# Reshaping a minibinder for a Loktanella arginine transporter

The starting design is a 76-residue, three-helix minibinder that lays its first helix across the target, an arginine transporter from Loktanella (possibly just one domain).

Target: MRIIFLGLALVTLNSCGAGVRGEMGKACMASGRSAANSALCSCVQKTANGTLTNRDQKLASTFFEDPQKAQDIRQSDSSTHEAFWTRYRKFTGQAERSCR

Starting binder: QSEEEKISNRIRYMAMFLSLLILLDRIAGEKPSEEEKKELLEMLEKMKKELDKHPNIPGAKELREIYEEEKKIVNQ

Here is the predicted structure of the unmutated complex.
């Protein structure tokens, strides 16, 4: 029984538990930067969860795939844009401190 | 939504993607390769061309400040 639990846990961690599952972690892994790896990108996703809303992360991931799609997404409230950018700047600052 | 808003959104998310790439390089403590640096500079030039074409879009001042800061970081 213990051997089965150990094997199952390893499989589930590789399949289900990596921070690579989140939108920001996926963008990090897909970035093409030589620095990107699962450990760094998991930390980036963890930081995003504490600094960016789910809507922020979904919005950012859409634009990372195709920046030209950004012009079709409505961001009509200018205070919403400022708040989002403020949260994004907090995210990048905290990731830099936390993920080194 | 207006054409100026569409352009502003495009530029803002170009800046956000650039800031993500720069962040990854800084966290890892690795200098980007010559090719990786060239990619960042090409994206920065594209962002600058859009800002210069459209100086009165929503957030133009903020976006230009972001551009200048990112350019300084990449050129270090």
């Amino acid at each position: 029984m213990r051997i089965i639990f150990l094997g199952l846990a390893l499989v589930t961690l590789n399949s289900c538990g990596a921070g690579v599952r989140g939108e920001m972690g996926k963008a990090c892994m897909a970035s093409g930067r030589s620095a990107a790896n699962s450990a760094l990108c998991s930390c980036v996703q963890k930081t995003a969860n504490g600094t960016l809303t789910n809507r922020d992360q979904k919005l950012a991931s859409t634009f990372f795939e195709d920046p030209q799609k950004a012009q079709d997404i409505r961001q009509s409230d200018s205070s919403t844009h400022e708040a989002f950018w403020t949260r994004y700047r907090k995210f990048t600052g905290q990731a830099e401190r936390s993920c080194r | 939504q207006s054409e100026e808003e569409k352009i502003s959104n495009r530029i803002r998310y170009m800046a956000m993607f650039l800031s993500l790439l720069i962040l990854l390089d800084r966290i890892a403590g690795e200098k980007p390769s010559e090719e990786e640096k060239k990619e960042l500079l090409e994206m920065l030039e594209k962002m600058k061309k859009e800002l210069d074409k459209h100086p009165n879009i929503p957030g133009a001042k903020e976006l230009r400040e972001i551009y200048e800061e990112e350019k300084k970081i990449v050129n270090q």

The first helix rests against the target's aromatic residues, including Phe63, Phe84, Trp85 and Tyr88. The second meets the target's Arg33 loop, and the third touches its Trp85 and Arg89.

All structures and outcomes here are computed, with each change's effect inferred from a predicted interface rather than measured. Every variant changes the binder, building on the best design so far, and is compared with that design.

## Leucine 24 to tryptophan, alanine 28 to tryptophan

Problem: Leu24 packs against target Cys28, and Ala28 against target Ala35. Do two tryptophans strengthen the binder's hold?

Solution: No, predicted binding gets far weaker, and no reliable pose emerges. One or both rings are probably too bulky here.

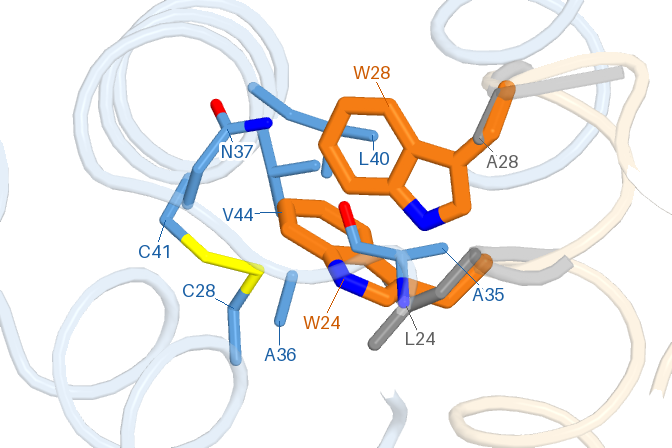
Both tryptophan changes, overlaid on the earlier pose near target Cys28 and Ala35, with old side chains gray, new ones orange and target residues blue. Dashes in these pictures mark polar contacts in a single prediction; the text goes by what most predictions agree on, which may be fewer bonds.

## Isoleucine 27 to leucine

Problem: Ile27 nestles among target Leu40, Ala95, Glu96, Cys99 and Arg100. Say we make it leucine. Gain, loss, or no real change?

Solution: No real change is predicted, so isoleucine stays. Leucine keeps all those neighbors except Ala95, suggesting that either hydrophobic shape fits.

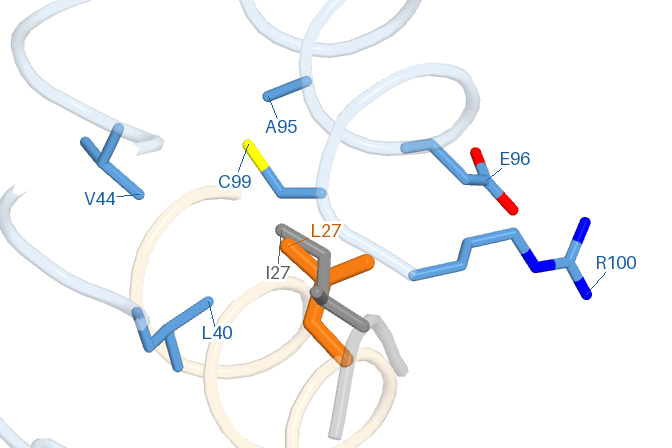
Isoleucine 27 to leucine, beside target Leu40 and Cys99.

## Arginine 26 to lysine, glutamate 36 to lysine

Problem: Arg26 forms a salt bridge with target Glu96, while Glu36 touches target Arg33 and hydrogen-bonds to Ser34. If both became lysine, would binding get stronger?

Solution: No, it is expected to weaken. Lys26 keeps the bridge, but Lys36 loses the hydrogen bonds and brings positive charge near target Arg33, making it the likelier cause.

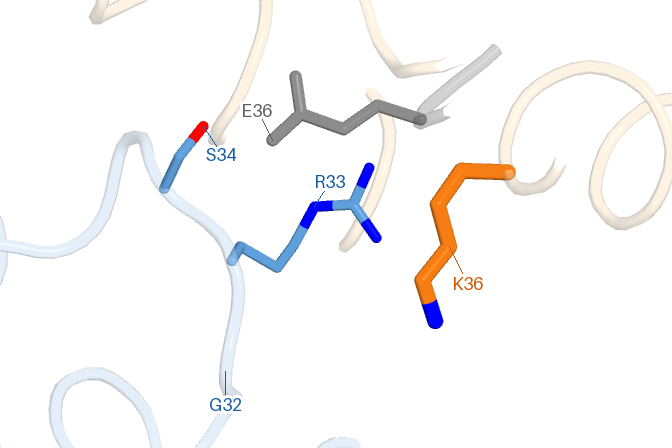
Glutamate 36 to lysine, beside target Arg33 and Ser34.

## Glutamate 30 to lysine

Problem: Glu30, in a binder loop, has no lasting contact with the target. Does lysine strengthen the hold?

Solution: Yes, predicted binding strengthens, and Lys30 carries forward. It hydrogen-bonds to the backbone of target Ser34, plausibly securing the interface's edge. Binder Arg12 also gains a salt bridge with target Glu82.

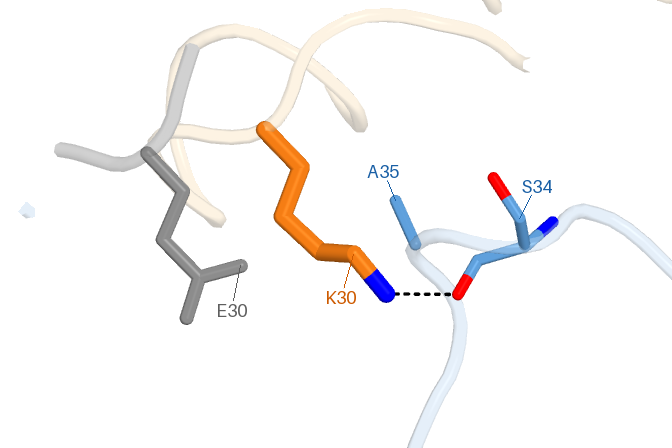
Glutamate 30 to lysine, beside target Ser34 and Ala35.

## Leucine 23 to phenylalanine, glutamate 39 to aspartate

Problem: Leu23 rests on target Thr92, Ala95 and Glu96, and Glu39 pairs with target Arg33. Say we make both changes. Gain, loss, or neither?

Solution: A large predicted loss. Phe23 trades target Thr92 and Glu96 for Val44, while Asp39, apparently too short, drops the salt bridge. Either could be responsible.

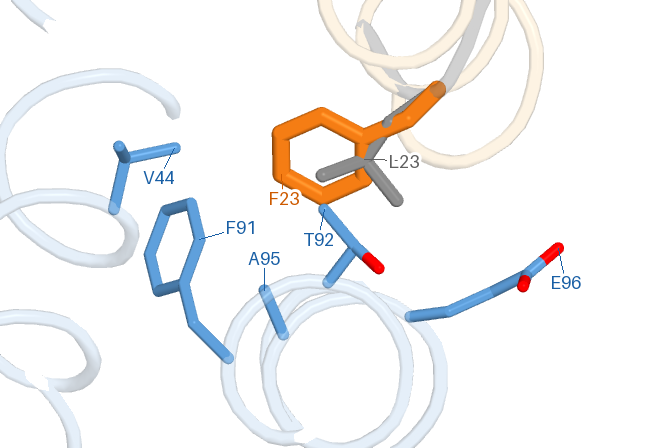
Leucine 23 to phenylalanine, beside target Val44 and Ala95.

## Serine 19 to glutamate, aspartate 25 to asparagine

Problem: Ser19 grazes target Arg89, and Asp25 brushes target Arg33 and Ala35. With glutamate and asparagine, would binding get stronger?

Solution: Yes, it is predicted to, and both changes carry forward. Glu19 forms a salt bridge with target Arg89, while Asn25 stays peripheral. The bridge is an appealing explanation, though the changes came together.

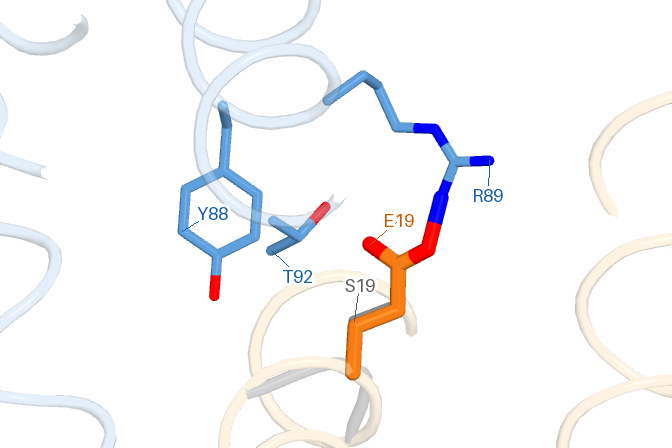
Serine 19 to glutamate, beside target Arg89 and Thr92.

## Leucine 23 to glutamine

Problem: Leu23 covers target Thr92, Ala95 and Glu96. Does polar glutamine strengthen the hold?

Solution: No, modelled binding gets much weaker. Gln23 hydrogen-bonds to the backbone of target Thr92 but leaves the other two. One hydrogen bond seems a poor trade for leucine's hydrophobic fit.

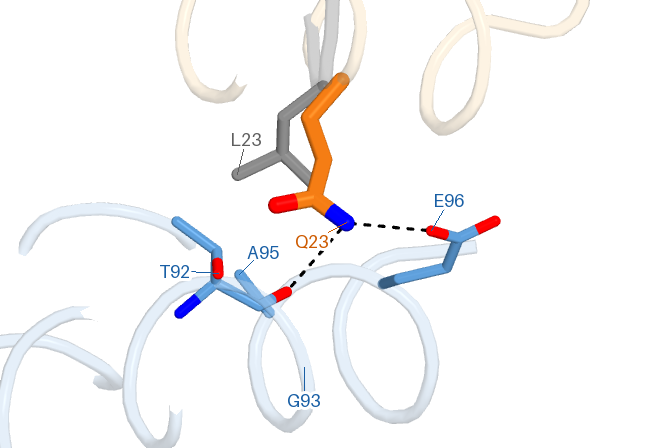
Leucine 23 to glutamine, beside target Thr92 and Ala95.

## Arginine 26 to tyrosine, glutamate 36 to glutamine

Problem: Arg26 pairs with target Glu96, and Glu36 with target Arg33. Say we introduce tyrosine and glutamine. Gain, loss, or neither?

Solution: A large predicted loss, with no trustworthy placement of the binder. Neither replacement is charged, so forfeiting two salt bridges is a plausible cause.

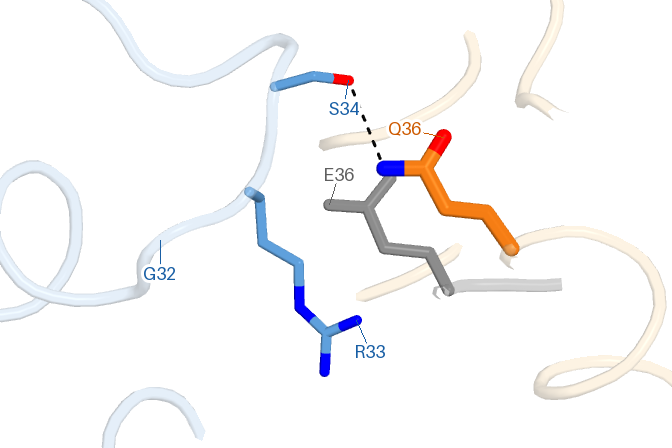
Glutamate 36 to glutamine, near target Arg33 and Ser34.

## Arginine 12 to asparagine

Problem: Arg12 bridges to target Glu82 and lies against Trp85. If the binder carried asparagine, would binding get stronger?

Solution: No, it is expected to weaken sharply. Asn12 loses the bridge and only skims target Trp85. This site appears to need arginine's length and charge.

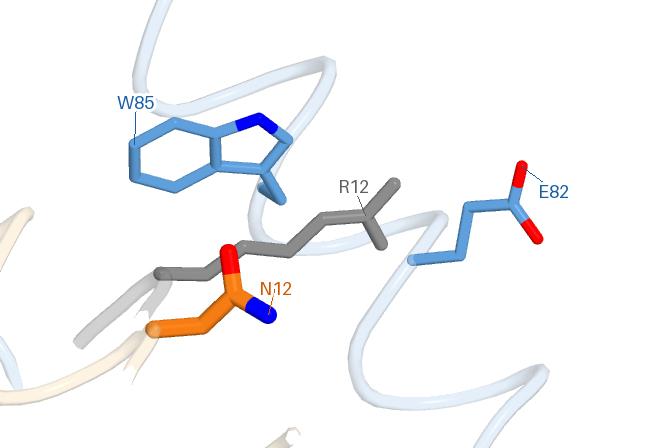
Arginine 12 to asparagine, beside target Glu82 and Trp85.

## Glutamate 36 to aspartate, leucine 40 to glutamate

Problem: Glu36 engages target Arg33 and Ser34, while the binder's Leu40 hardly reaches Arg33. Does this acidic pair strengthen the hold?

Solution: No, predicted binding gets weaker. Both new residues form salt bridges with target Arg33, so local contacts don't explain it. Farther away, binder Arg12 loses its bridge to target Glu82.

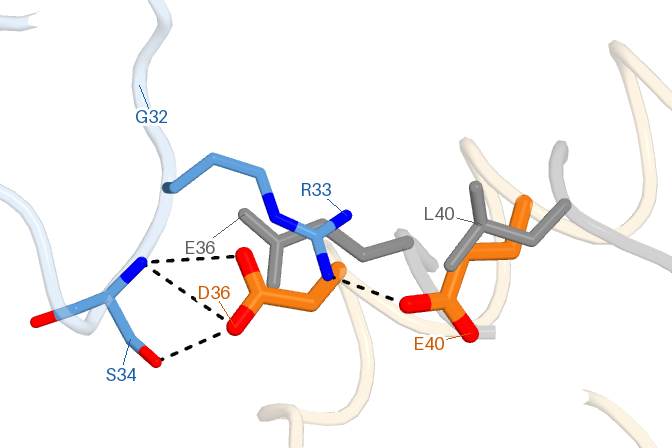
Glutamate 36 to aspartate and leucine 40 to glutamate, beside target Arg33 and Ser34.

## Leucine 23 to phenylalanine, isoleucine 27 to arginine

Problem: Leu23 sits on target Thr92, Ala95 and Glu96, and Ile27 on target Leu40, Ala95 and Cys99. Say we enlarge both. Gain, loss, or neither?

Solution: A large computed loss. Phe23 reaches target Leu40, Val44 and Cys99, and Arg27 bridges to Glu96, but binder Glu36 loses its bridge to target Arg33. The extra bulk may unseat the binder.

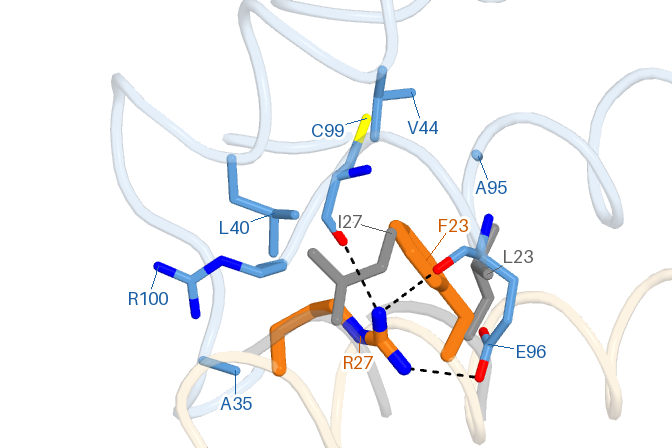
Leucine 23 to phenylalanine and isoleucine 27 to arginine, beside target Leu40, Glu96 and Cys99.

## Methionine 16 to isoleucine

Problem: Met16 sits among target Phe63, Phe84, Trp85 and Tyr88. With isoleucine there, would binding get stronger?

Solution: No, it is predicted to weaken greatly. Ile16 touches the same four rings, so these contacts offer no explanation. Perhaps flexible methionine fits between them better than a branched side chain.

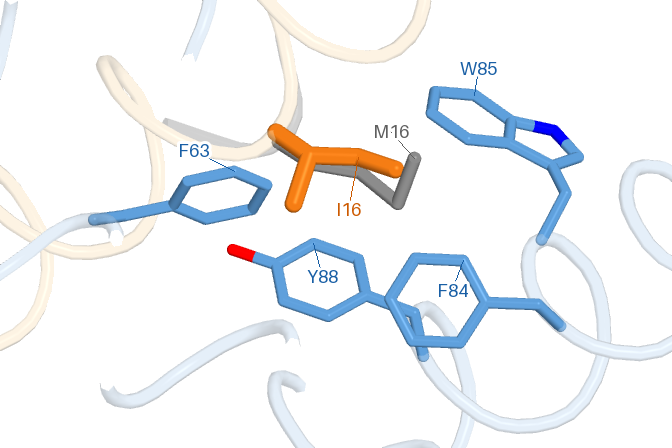
Methionine 16 to isoleucine, among target Phe63, Phe84, Trp85 and Tyr88.

## Glutamate 19 to tyrosine

Problem: Glu19 makes a salt bridge with target Arg89. Does tyrosine strengthen the hold?

Solution: No, modelled binding gets weaker. Tyr19 leans on target Thr92 and hydrogen-bonds to Glu96, which apparently cannot make up for the lost charge pair.

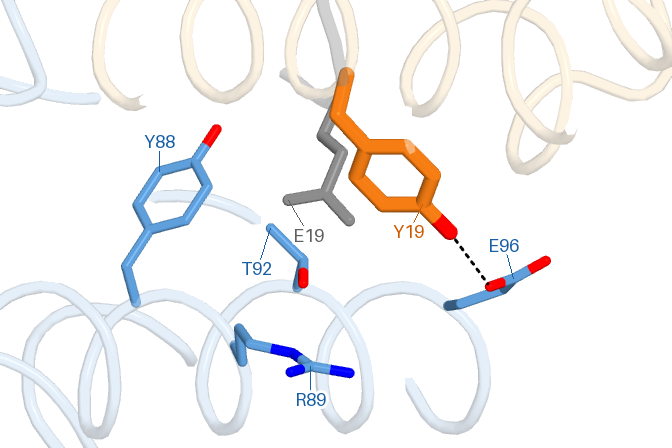
Glutamate 19 to tyrosine, beside target Arg89, Thr92 and Glu96.

## Glutamate 19 to aspartate, asparagine 25 to tyrosine

Problem: Glu19 pairs with target Arg89, and Asn25 lightly touches target Ser34 and Ala35. Say we make both changes. Gain, loss, or neither?

Solution: A predicted loss. Asp19 hydrogen-bonds to target Thr92 but misses Arg89, suggesting that reach matters alongside charge. Tyr25 settles on target Ala35 and may also contribute.

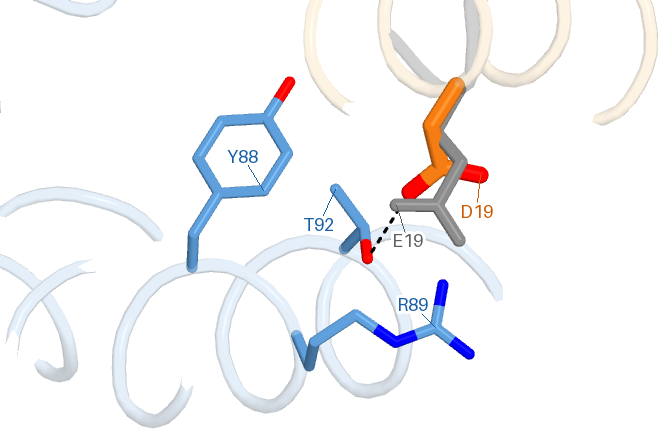
Glutamate 19 to aspartate, beside target Arg89 and Thr92.

## Leucine 20 to tyrosine, leucine 40 to glutamate

Problem: Leu20 packs against target Phe63, Phe64 and Phe91, while the binder's Leu40 grazes target Arg33. With tyrosine and glutamate, would binding get stronger?

Solution: No, predicted binding falls steeply, leaving no dependable pose. Tyrosine's bulk and hydroxyl may not suit this oily pocket, though Glu40 could share the blame.

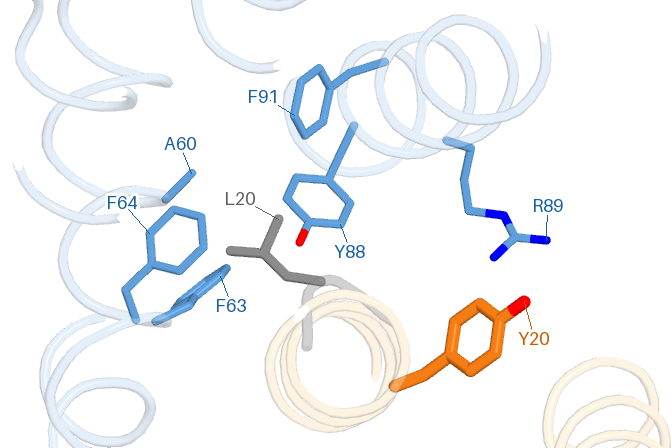
Leucine 20 to tyrosine, overlaid on the earlier pose near target Phe63, Phe64 and Phe91.

## Leucine 21 to phenylalanine, leucine 63 to methionine

Problem: Leu21 contacts target Arg33 and Phe64, and Leu63 contacts target Trp85. Do these hydrophobic swaps strengthen the hold?

Solution: No, computed binding gets weaker. Phe21 adds target Phe63, but Met63 leaves Trp85, and binder Arg12 loses its salt bridge. Those losses may outweigh the added packing.

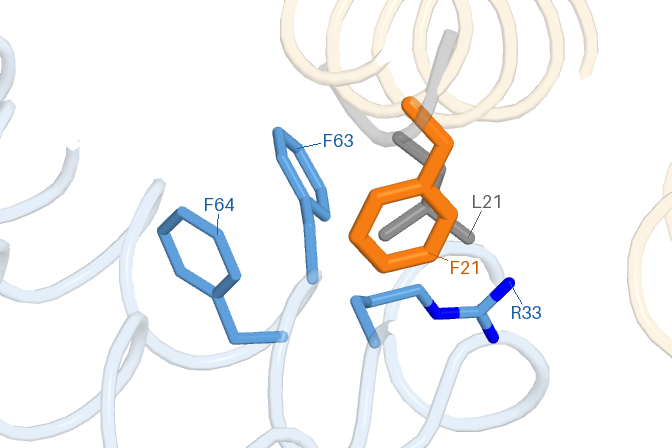
Leucine 21 to phenylalanine, beside target Arg33, Phe63 and Phe64.

## Arginine 26 to tyrosine

Problem: Arg26 bridges to target Glu96 despite lying near the like-charged Arg100. Say we introduce tyrosine alone. Gain, loss, or neither?

Solution: A large predicted loss. Tyr26 finds no stable partner, and binder Leu23 and Ile27 each lose a contact. The bridge probably anchors this end of the helix.

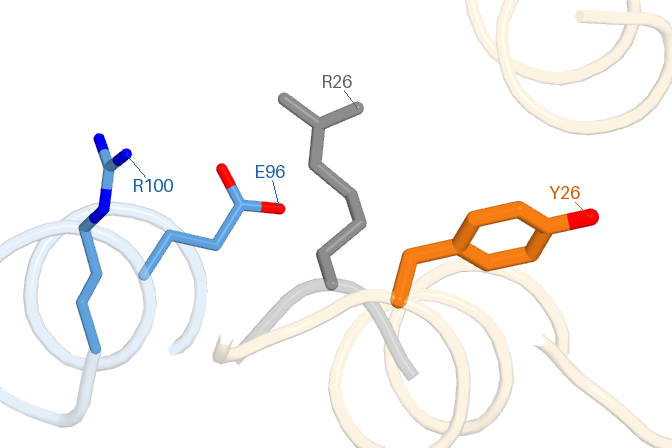
Arginine 26 to tyrosine, near target Glu96 and Arg100.

## Asparagine 25 to isoleucine

Problem: Asn25 just brushes target Ser34 and Ala35. If the binder carried isoleucine, would binding get stronger?

Solution: No, it is expected to weaken. Ile25 only grazes target Ala35, and binder Glu36 loses its bridge to target Arg33. A hydrophobic residue may disturb this polar edge.

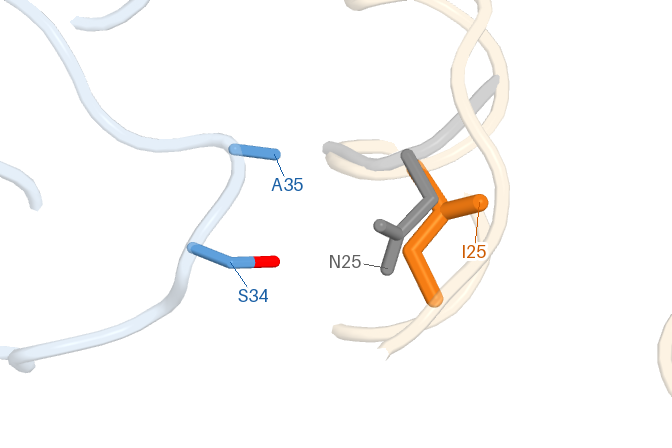
Asparagine 25 to isoleucine, beside target Ser34 and Ala35.

## Phenylalanine 17 to alanine

Problem: Phe17 packs against target Phe63 and Pro67. Does alanine strengthen the hold?

Solution: Yes, predicted binding strengthens, and Ala17 is kept. It retains both contacts, while binder Glu5 and Asn9 gain hydrogen bonds to target Ser78 and His81, respectively. Removing the ring may let the helix settle more snugly.

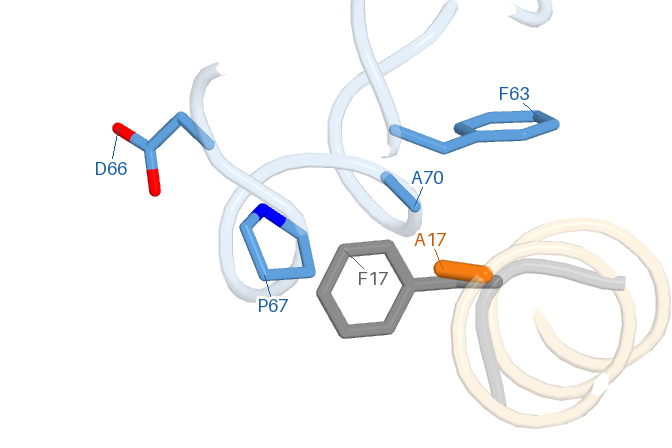
Phenylalanine 17 to alanine, beside target Phe63 and Pro67.

## What this target wants

The best design overall combines phenylalanine 17 to alanine, serine 19 to glutamate, aspartate 25 to asparagine and glutamate 30 to lysine. It has a confidently modelled interface and is predicted to bind far better than the start.

Final binder: QSEEEKISNRIRYMAMALELLILLNRIAGKKPSEEEKKELLEMLEKMKKELDKHPNIPGAKELREIYEEEKKIVNQ

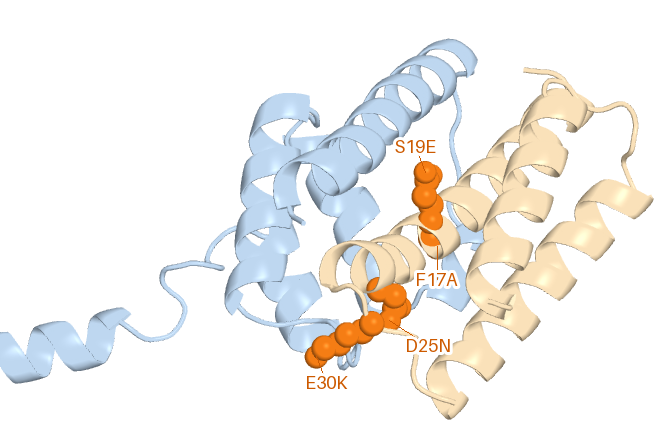
The final complex, with the target pale blue, the binder pale orange and changed side chains as orange spheres.

The predictions favor a closely fitted hydrophobic face on the binder's first helix: methionine at 16 among the target's aromatic rings, small alanine at 17, leucines at 20, 23 and 24, and isoleucine or leucine at 27.

Around that face, they favor long, charged side chains. Binder Arg12, Glu19 and Arg26 pair with target Glu82, Arg89 and Glu96, respectively, while binder Glu36 and Glu39 meet target Arg33. Lysine at 30 and polar asparagine at 25 suit the edge beside that target loop.

The predictions discourage adding large rings to the hydrophobic face, branching at 16, polarity at 23, and shortening or neutralizing the salt-bridging residues. Extra contacts alone are a poor guide, since several variants gain them and still lose predicted binding strength.